The target is an IDEAL domain-containing protein from Bacillaceae, or possibly one domain of it: MKNDFIVLAPFQYMIECTCPRPEHTFILDLHKGDIITVTEEKKYVDSLGWLLLVMVNDYSFFMFIDEIEEFIANKKITSLMDMELRMNYLEYKVNESLDGLNKEQFELFAKELNTLKSLQNELALT

The starting binder is a nanobody of 114 residues: QVQLVESGGGLVQAGGSLRLSCAASGSSVRFSNVGWYRQAPGKQRELVAAIGRLGRIYYADSVKGRFTLSRDNAKNTVYLQMNSLKPEDTAVYYCNVFRGEDYWGQGTQVTVSS

This is the structural model for those sequences.
Amino acid sequence: MKNDFIVLAPFQYMIECTCPRPEHTFILDLHKGDIITVTEEKKYVDSLGWLLLVMVNDYSFFMFIDEIEEFIANKKITSLMDMELRMNYLEYKVNESLDGLNKEQFELFAKELNTLKSLQNELALT
Amino acid sequence: QVQLVESGGGLVQAGGSLRLSCAASGSSVRFSNVGWYRQAPGKQRELVAAIGRLGRIYYADSVKGRFTLSRDNAKNTVYLQMNSLKPEDTAVYYCNVFRGEDYWGQGTQVTVSS
């Protein structure tokens, strides 16, 4: 599993074509559960920085690295590896909350865990 | 902290023109995706026009050829020139800056009378 990310919350992304024709720019709707594959192919745009070639929903385009980082920081996407690690942590915290009879913590962690389990199940069906 | 101030809305007769302005602070419009959205009563907010970091501009089909979006980096401001206005253009227009998260202005009312 290379740099694959799953969309946690829906958002729109404006794809800007690097070609000279402006009609090759359009709005991509990203839905919860969509997979974004970040490749190693990169390019530099003077004064704006580095981009990586990404693939999502049959589209390939270049995305700024700082945009990818902002999507992660704002919880719009997470890597599939980080999602698995987060689920393992949440399973531990749910069990800890049950052992300690802490209803508030149990409900908080269980809600997040169920959300991630739902996404994982959707991914397995596709 | 990103702040957006819209201006330029108002009442105009069909066929008329308005120029909307979105002045930004806390974020540079040169390095951000900046868009104009609109929302009519009882409808969902829809994207009208947007300019990206590479300078490419998107227009919704319903406004293409009538609206022109521009960016003034020195004033940190984005403009929407709206020509040949129609009653169906009546809506609250919102400026949006996207930087991993959406930032919105308060909106400006545009009313086009027949």

Both chains are numbered sequentially, without an antibody numbering scheme. The target site combines strand residues (Q12, Y13, M14, F26, I27, V45, L48, F64), loop residues (E16, C17, T18, T25, S47, K76) and an acidic helical face (D66, E67, E70, F71, N74). Every structure and every effect on binding described here is computed, not measured.

At the start, binder residues 53 to 56 in CDR2 hydrogen-bond to target E16 through the backbone. The binder's F31 lies against L48, its L47 and Y58 against I27, and its N33, F98 and G100 meet the helical face. Each step modifies the best design so far, called the incumbent, and is compared with it.

What happens when R56L replaces a charged CDR2 side chain with a hydrophobic one?

The change is expected to help, and the variant becomes the incumbent. Leucine gives up the arginine's hydrogen bonds to the backbone of target C17 and C19, but keeps the backbone bond to E16 and the packing on E16 and T25, and adds E23. Binder R99 also gains a salt bridge with target D66. Compact packing seems to serve this spot better than long polar reach.

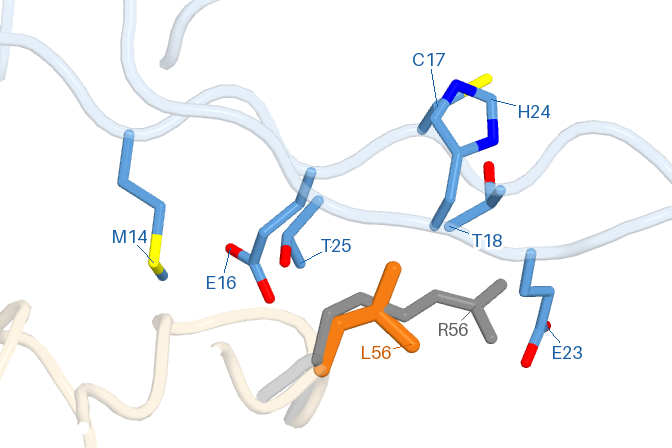
R56L is shown near target E16, C17, E23 and T25, with the old side chain gray, the new one orange and target residues blue. These views use one predicted model apiece and draw its polar contacts as dashes; the description keeps to bonds found in a majority of the models.

How does the CDR2 combination R53L/L56G/Y58L fare?

It scores below the incumbent and is dropped. L53 still touches target F64 but cannot form the salt bridge with D66, and G56 has no side chain to lay on E16, E23 and T25. Binder L54 also loses target V45 and F64. These losses plausibly outweigh the new contact between L58 and target F26, though the three changes cannot be judged separately.

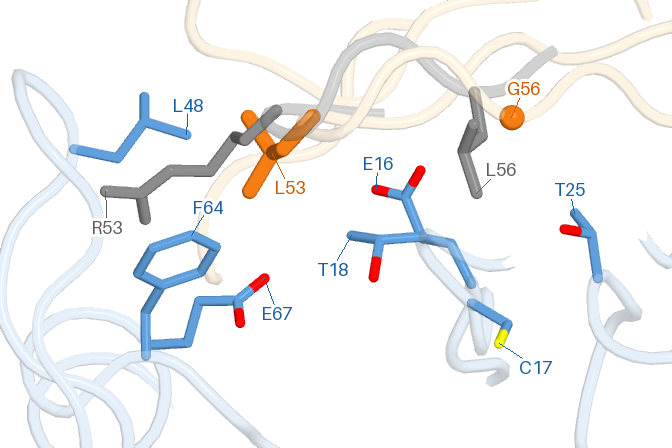
L56G and R53L appear with target E16, T25, L48 and F64.

Suppose L54N puts an amide in CDR2. What follows?

The calculation strongly disfavors it. In the incumbent, L54 rests against target E16, V45 and F64, while the asparagine variant cannot be placed reliably on the target. The two side chains are similar in size, which suggests that this largely nonpolar patch needs leucine's hydrophobic character.

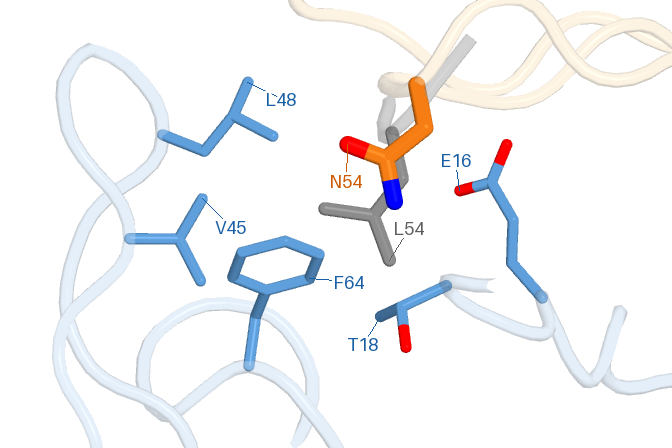
L54N is drawn among target E16, T18, V45, L48 and F64.

What is the effect of S32R in CDR1?

It is predicted to be helpful, and R32 joins L56 in the incumbent. Serine has no consistent target contact, whereas arginine reaches E70 and forms a salt bridge, a natural match for an acidic helix. Binder N33 regains a hydrogen bond to target E67, A50 meets M14, and R53 bonds to the backbone of L48. Some contacts lapse, including binder L54 with F64 and F98 with F71.

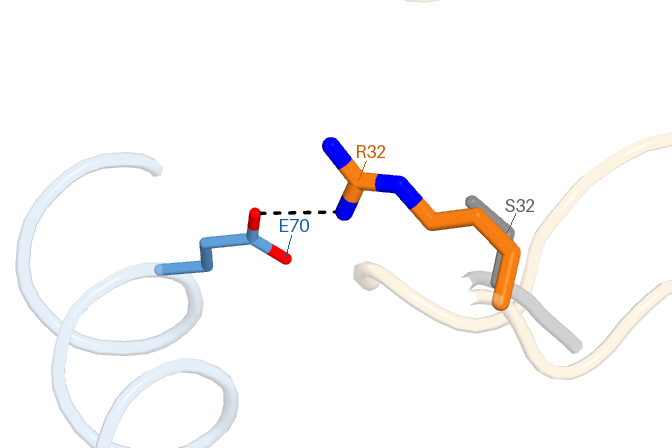
S32R is shown beside target E70.

Does I51V, which removes one carbon from a CDR2 side chain, make a difference?

It is predicted to be harmless but no improvement, so the incumbent keeps I51. Both residues only graze target M14. Exchanging one branched hydrophobic side chain for another probably matters little when so little of it meets the target.

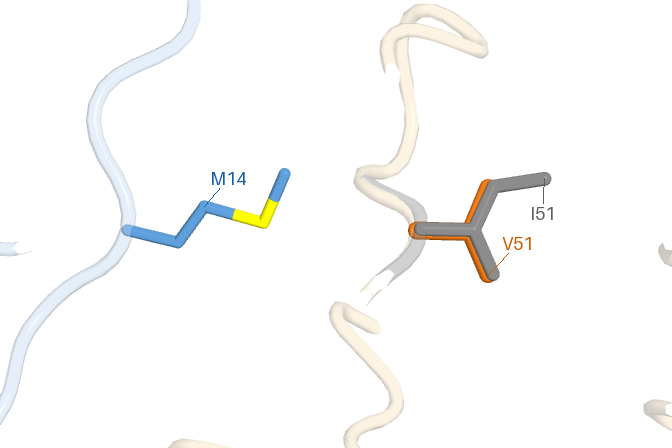
I51V is pictured with target M14.

What does the calculation make of I51L/G52F/E101D, spread over CDR2 and CDR3?

The variant scores far below the incumbent and yields no trustworthy complex. All three original residues make only marginal contact: I51 with target M14, G52 with M14 and E16, and E101 with N74 and K76. Adding a ring where glycine stood is the most drastic change chemically, but this step alone cannot assign the cause.

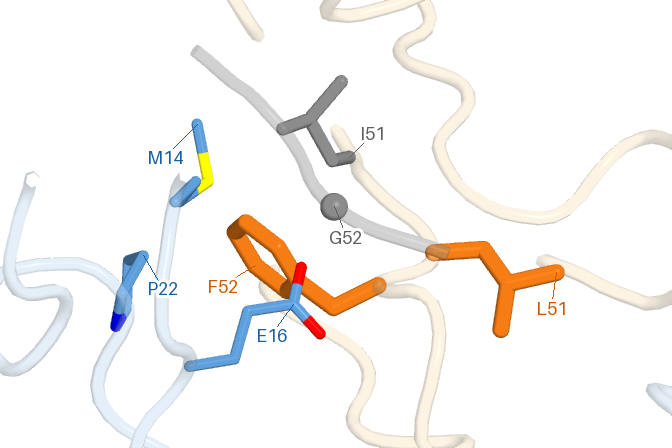
G52F and I51L are drawn near target M14, E16 and P22.

How about R53N/L54P in CDR2 together with R99K in CDR3?

This combination is expected to hurt badly, and no dependable binding arrangement emerges. In the incumbent, R53 ties into target E16, L48, F64 and D66, L54 covers E16, T18 and V45, and R99 pairs with E70. Asparagine removes a positive charge, and proline restricts the backbone and lacks its NH donor. Either could upset CDR2, and the milder lysine substitution cannot be assessed in their company.

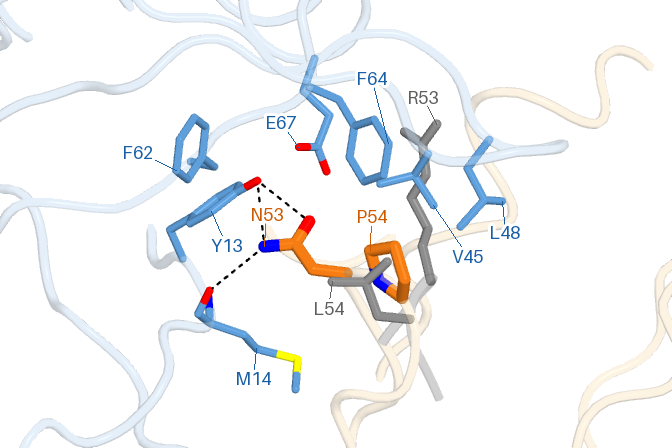
R53N and L54P appear with target M14, V45, L48, F64 and E67.

What does G52F do on its own?

It is predicted to be very harmful, again leaving no credible pose. This change is therefore enough to account for the earlier result with I51L/G52F/E101D. Glycine hardly touches target M14 and E16, but it immediately precedes the stretch that bonds to E16. It may provide clearance or a backbone shape that phenylalanine cannot.

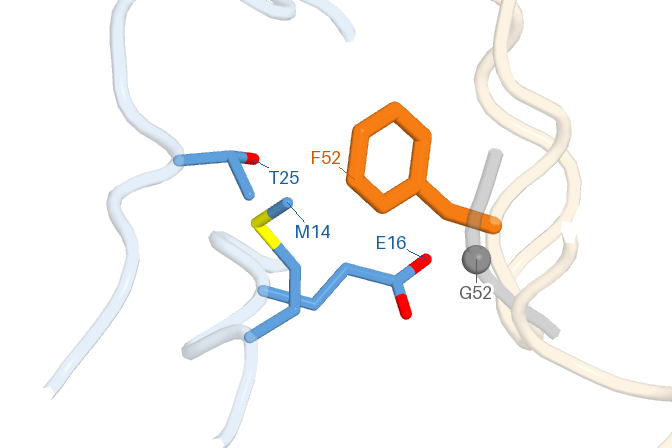
G52F is shown with target M14, E16 and T25.

Where does R53K/E101Y/D102K, altering CDR2 and CDR3, leave the design?

It scores far below the incumbent, with no reliable placement on the target. Lysine retains the charge of R53 but lacks the flat, multi-donor group of a residue that engages both target D66 and the L48 backbone. D102K puts a positive charge near target K76, while E101Y replaces a residue at the fringe of the interface. Any of these could contribute.

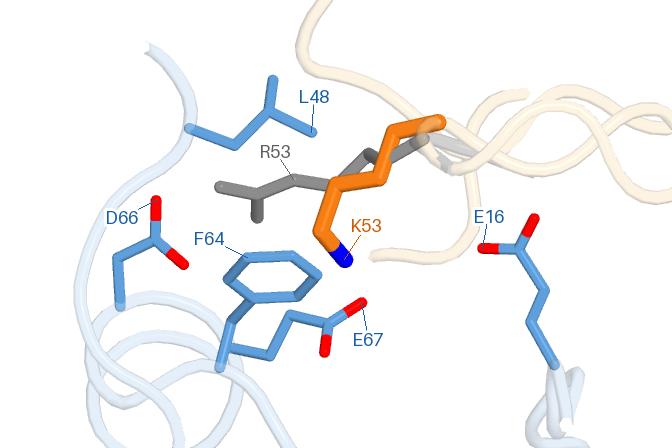
R53K is shown near target E16, L48, F64 and D66, with the variant laid onto the earlier design's pose.

What comes of pairing Y58L in CDR2 with R99S/E101R in CDR3?

The calculation favors the set, and all three changes enter the incumbent. Where Y58 lies only on target I27, L58 contacts M14, T25, F26 and I27, a mostly nonpolar surface well suited to leucine. S99 loses the salt bridge with target E70 but keeps the packing there and the backbone bond to N74. R101 merely brushes N74, though its charge may suit the acidic target. This step does not show how the gain is shared.

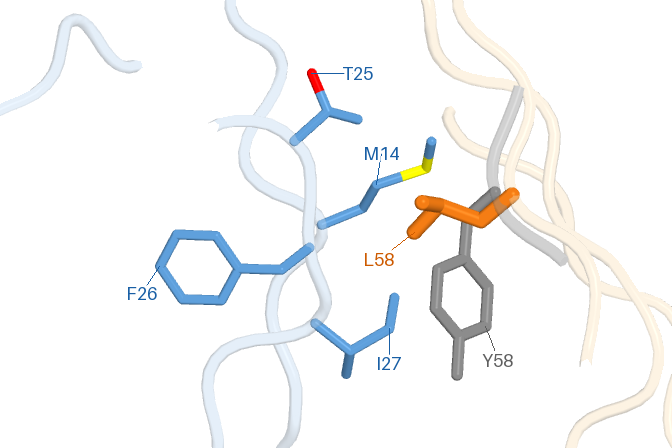
Y58L is drawn against target M14, T25, F26 and I27.

What if G100D adds a carboxylate to CDR3?

The change is expected to hurt and is not kept. Glycine makes only glancing contact with target F71, N74 and K76. Aspartate packs against F71 but brings its negative charge close to E70, and repulsion is a likely cost. Binder S99 also loses its packing on E70, and R53 its bond to the L48 backbone.

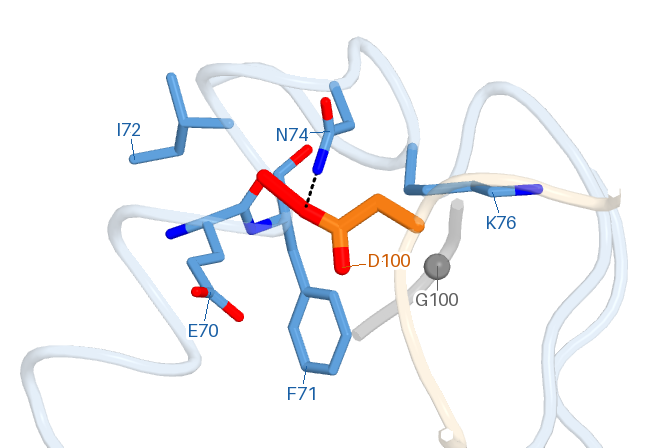
G100D appears with target E70, F71, N74 and K76.

How does the design respond to the extra hydroxyl of F98Y in CDR3?

The variant scores below the incumbent, so F98 stays. Phenylalanine sits against target Q12, Y13 and I27, whereas tyrosine lies against F71 instead. The hydrogen bond from binder N33 to target E67 and the packing of L56 on T25 also disappear. The hydroxyl may fit poorly in the original spot, displacing the ring and disturbing other contacts.

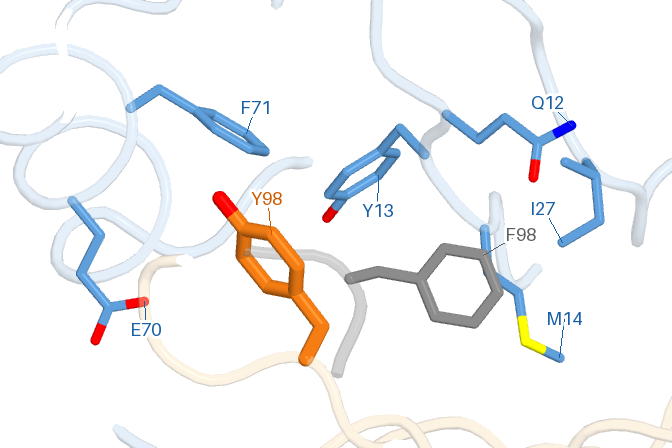
F98Y is pictured among target Q12, Y13, I27 and F71.

What happens when G55L gives this CDR2 position a side chain?

The calculation disfavors it, and G55 remains. Leucine preserves the backbone bond to target E16 but adds no contact, while binder S99 loses its packing on E70. The contacts say little about why. One possibility is that this part of the loop needs a backbone conformation that glycine adopts more easily.

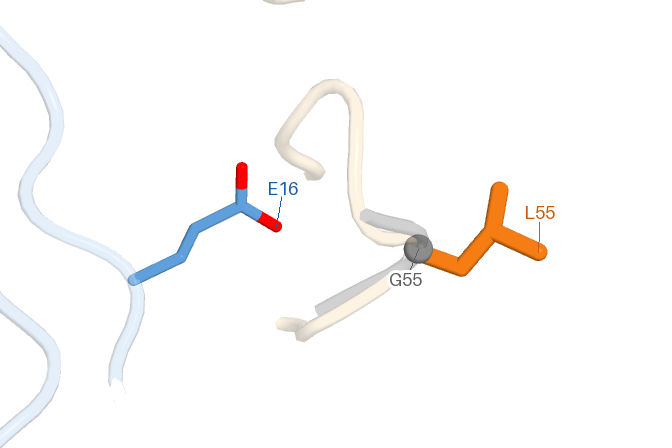
G55L is shown next to target E16.

What is the result of S99R, which restores the starting residue at this CDR3 position?

It is predicted to be very harmful, and serine is retained. Arginine forms salt bridges with target D66 and E70, adds packing on E67 and keeps the backbone bond to N74, while binder A50 loses M14. These richer contacts do not explain the drop. The reversal does suggest that R99S contributes to the earlier three-change gain, at least alongside L58 and R101.

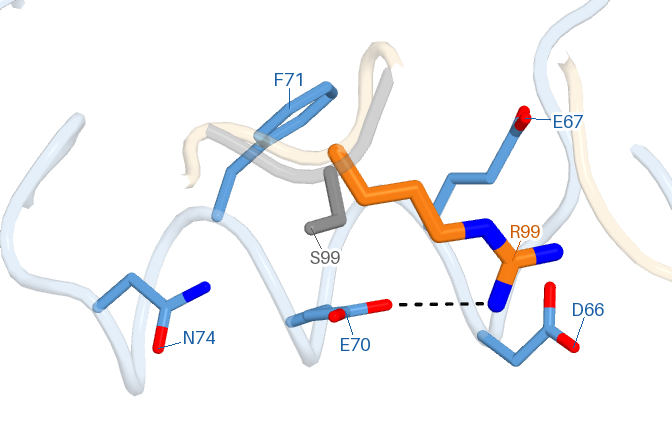
S99R is drawn with target D66, E67, E70, F71 and N74.

How does G52S in CDR2 fare together with S99V/G100S in CDR3?

The trio scores far below the incumbent. S52 packs on target M14, but binder R53 and L54 lose their backbone bonds to E16. V99 moves to target F71, giving up E70 and N74, and S100 finds no lasting partner. With both loops losing hydrogen bonds, no single change can be blamed, although the CDR2 losses fit the idea that position 52 needs glycine.

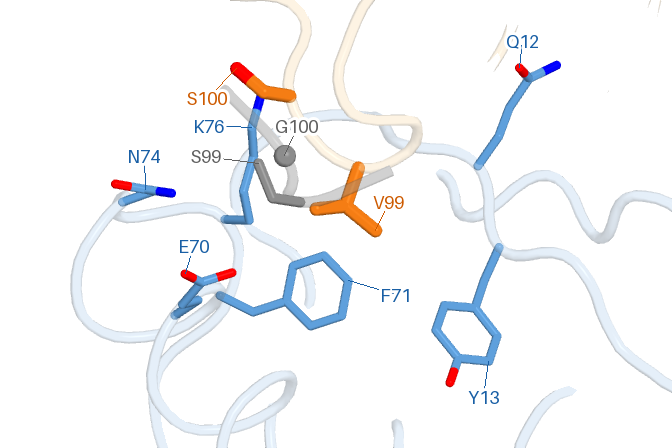
S99V and G100S appear near target E70, F71, N74 and K76.

What does the rigid ring of G100P do in CDR3?

It is expected to hurt, so the incumbent keeps glycine. Proline packs on target E67, E70 and F71, far more contact than glycine makes. However, binder N33 loses its bond to E67, L56 loses T25, and L58 loses M14. Since aspartate is also disfavored here, the position may need glycine's small size or flexibility for the rest of the interface to settle.

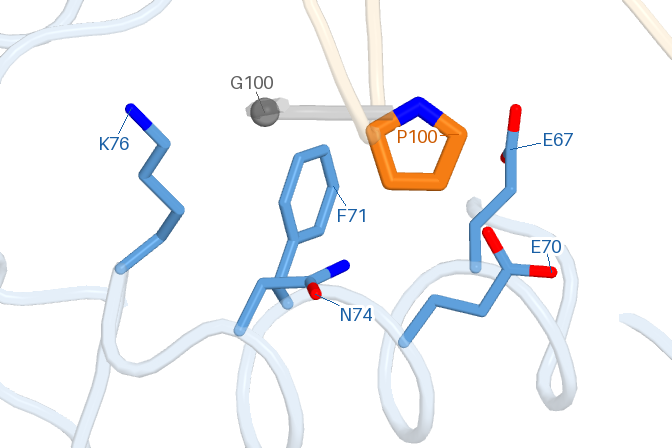
G100P is shown with target E67, E70, F71 and N74.

What follows from G52H/L56R/L58I, all in CDR2?

The calculation disfavors the set, and the incumbent stands. H52 bonds to the backbone of target M14 and packs on M14 and E16, R56 forms a salt bridge with E16, and I58 keeps the same partners as leucine. Yet binder residues 53 to 56 all lose their backbone bonds to E16. The new side-chain contacts apparently cannot replace that network, though which change disrupts it is unresolved.

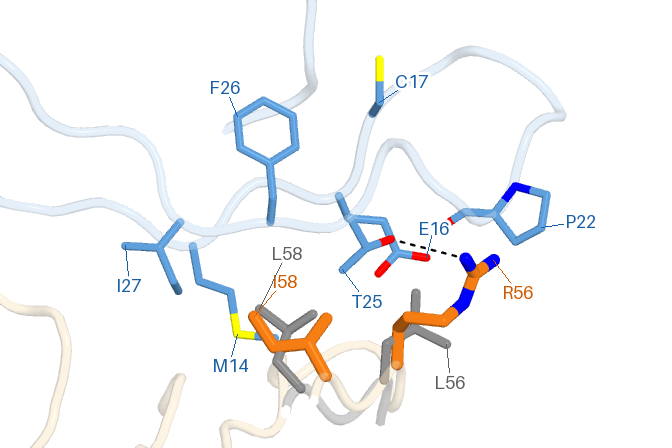
L56R and L58I are drawn with target M14, E16, P22, T25, F26 and I27.

The best design overall carries S32R/R56L/Y58L/R99S/E101R. It scores far above the starting nanobody, and its predicted interface is of moderate confidence.

Its sequence is: QVQLVESGGGLVQAGGSLRLSCAASGSSVRFRNVGWYRQAPGKQRELVAAIGRLGLILYADSVKGRFTLSRDNAKNTVYLQMNSLKPEDTAVYYCNVFSGRDYWGQGTQVTVSS

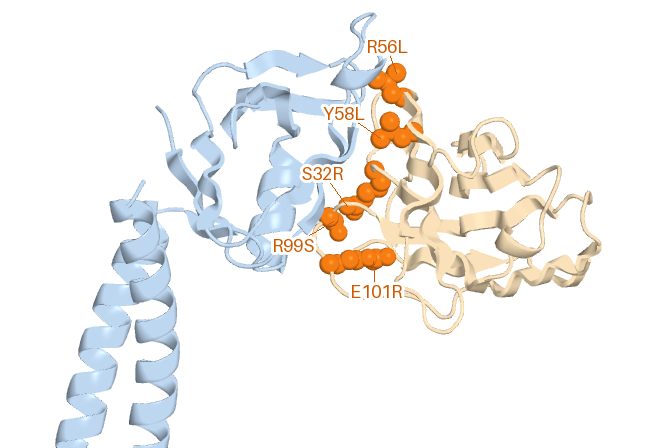
The final complex has the target in pale blue, the binder in pale orange, and side chains that differ from the start as orange spheres.

What, then, does this target want from a binder?

The predictions favor a CDR2 whose backbone, from residue 53 to 56, holds target E16, with glycine at 52 and 55. They favor hydrophobic side chains around it: leucine at 54 and 56, leucine at 58 on target M14, T25, F26 and I27, and phenylalanine at 98 on Q12, Y13 and I27. Support for L58, and for keeping R53, comes only from contacts and combined changes.

On the acidic helical face, the favored design pairs binder R32 with E70, R53 with D66 and N33 with E67, while keeping a small serine at 99 and glycine at 100. Binder R30 with target S47, F31 with L48, L47 with I27, A50 with M14 and D102 with K76 complete the modelled interface.

The predictions argue against bulk at 52 or 55, asparagine at 54, tyrosine at 98, arginine at 99, and aspartate or proline at 100. Extra side-chain contacts, even salt bridges, are not enough by themselves, and every variant seen to lose backbone bonds to target E16 is disfavored.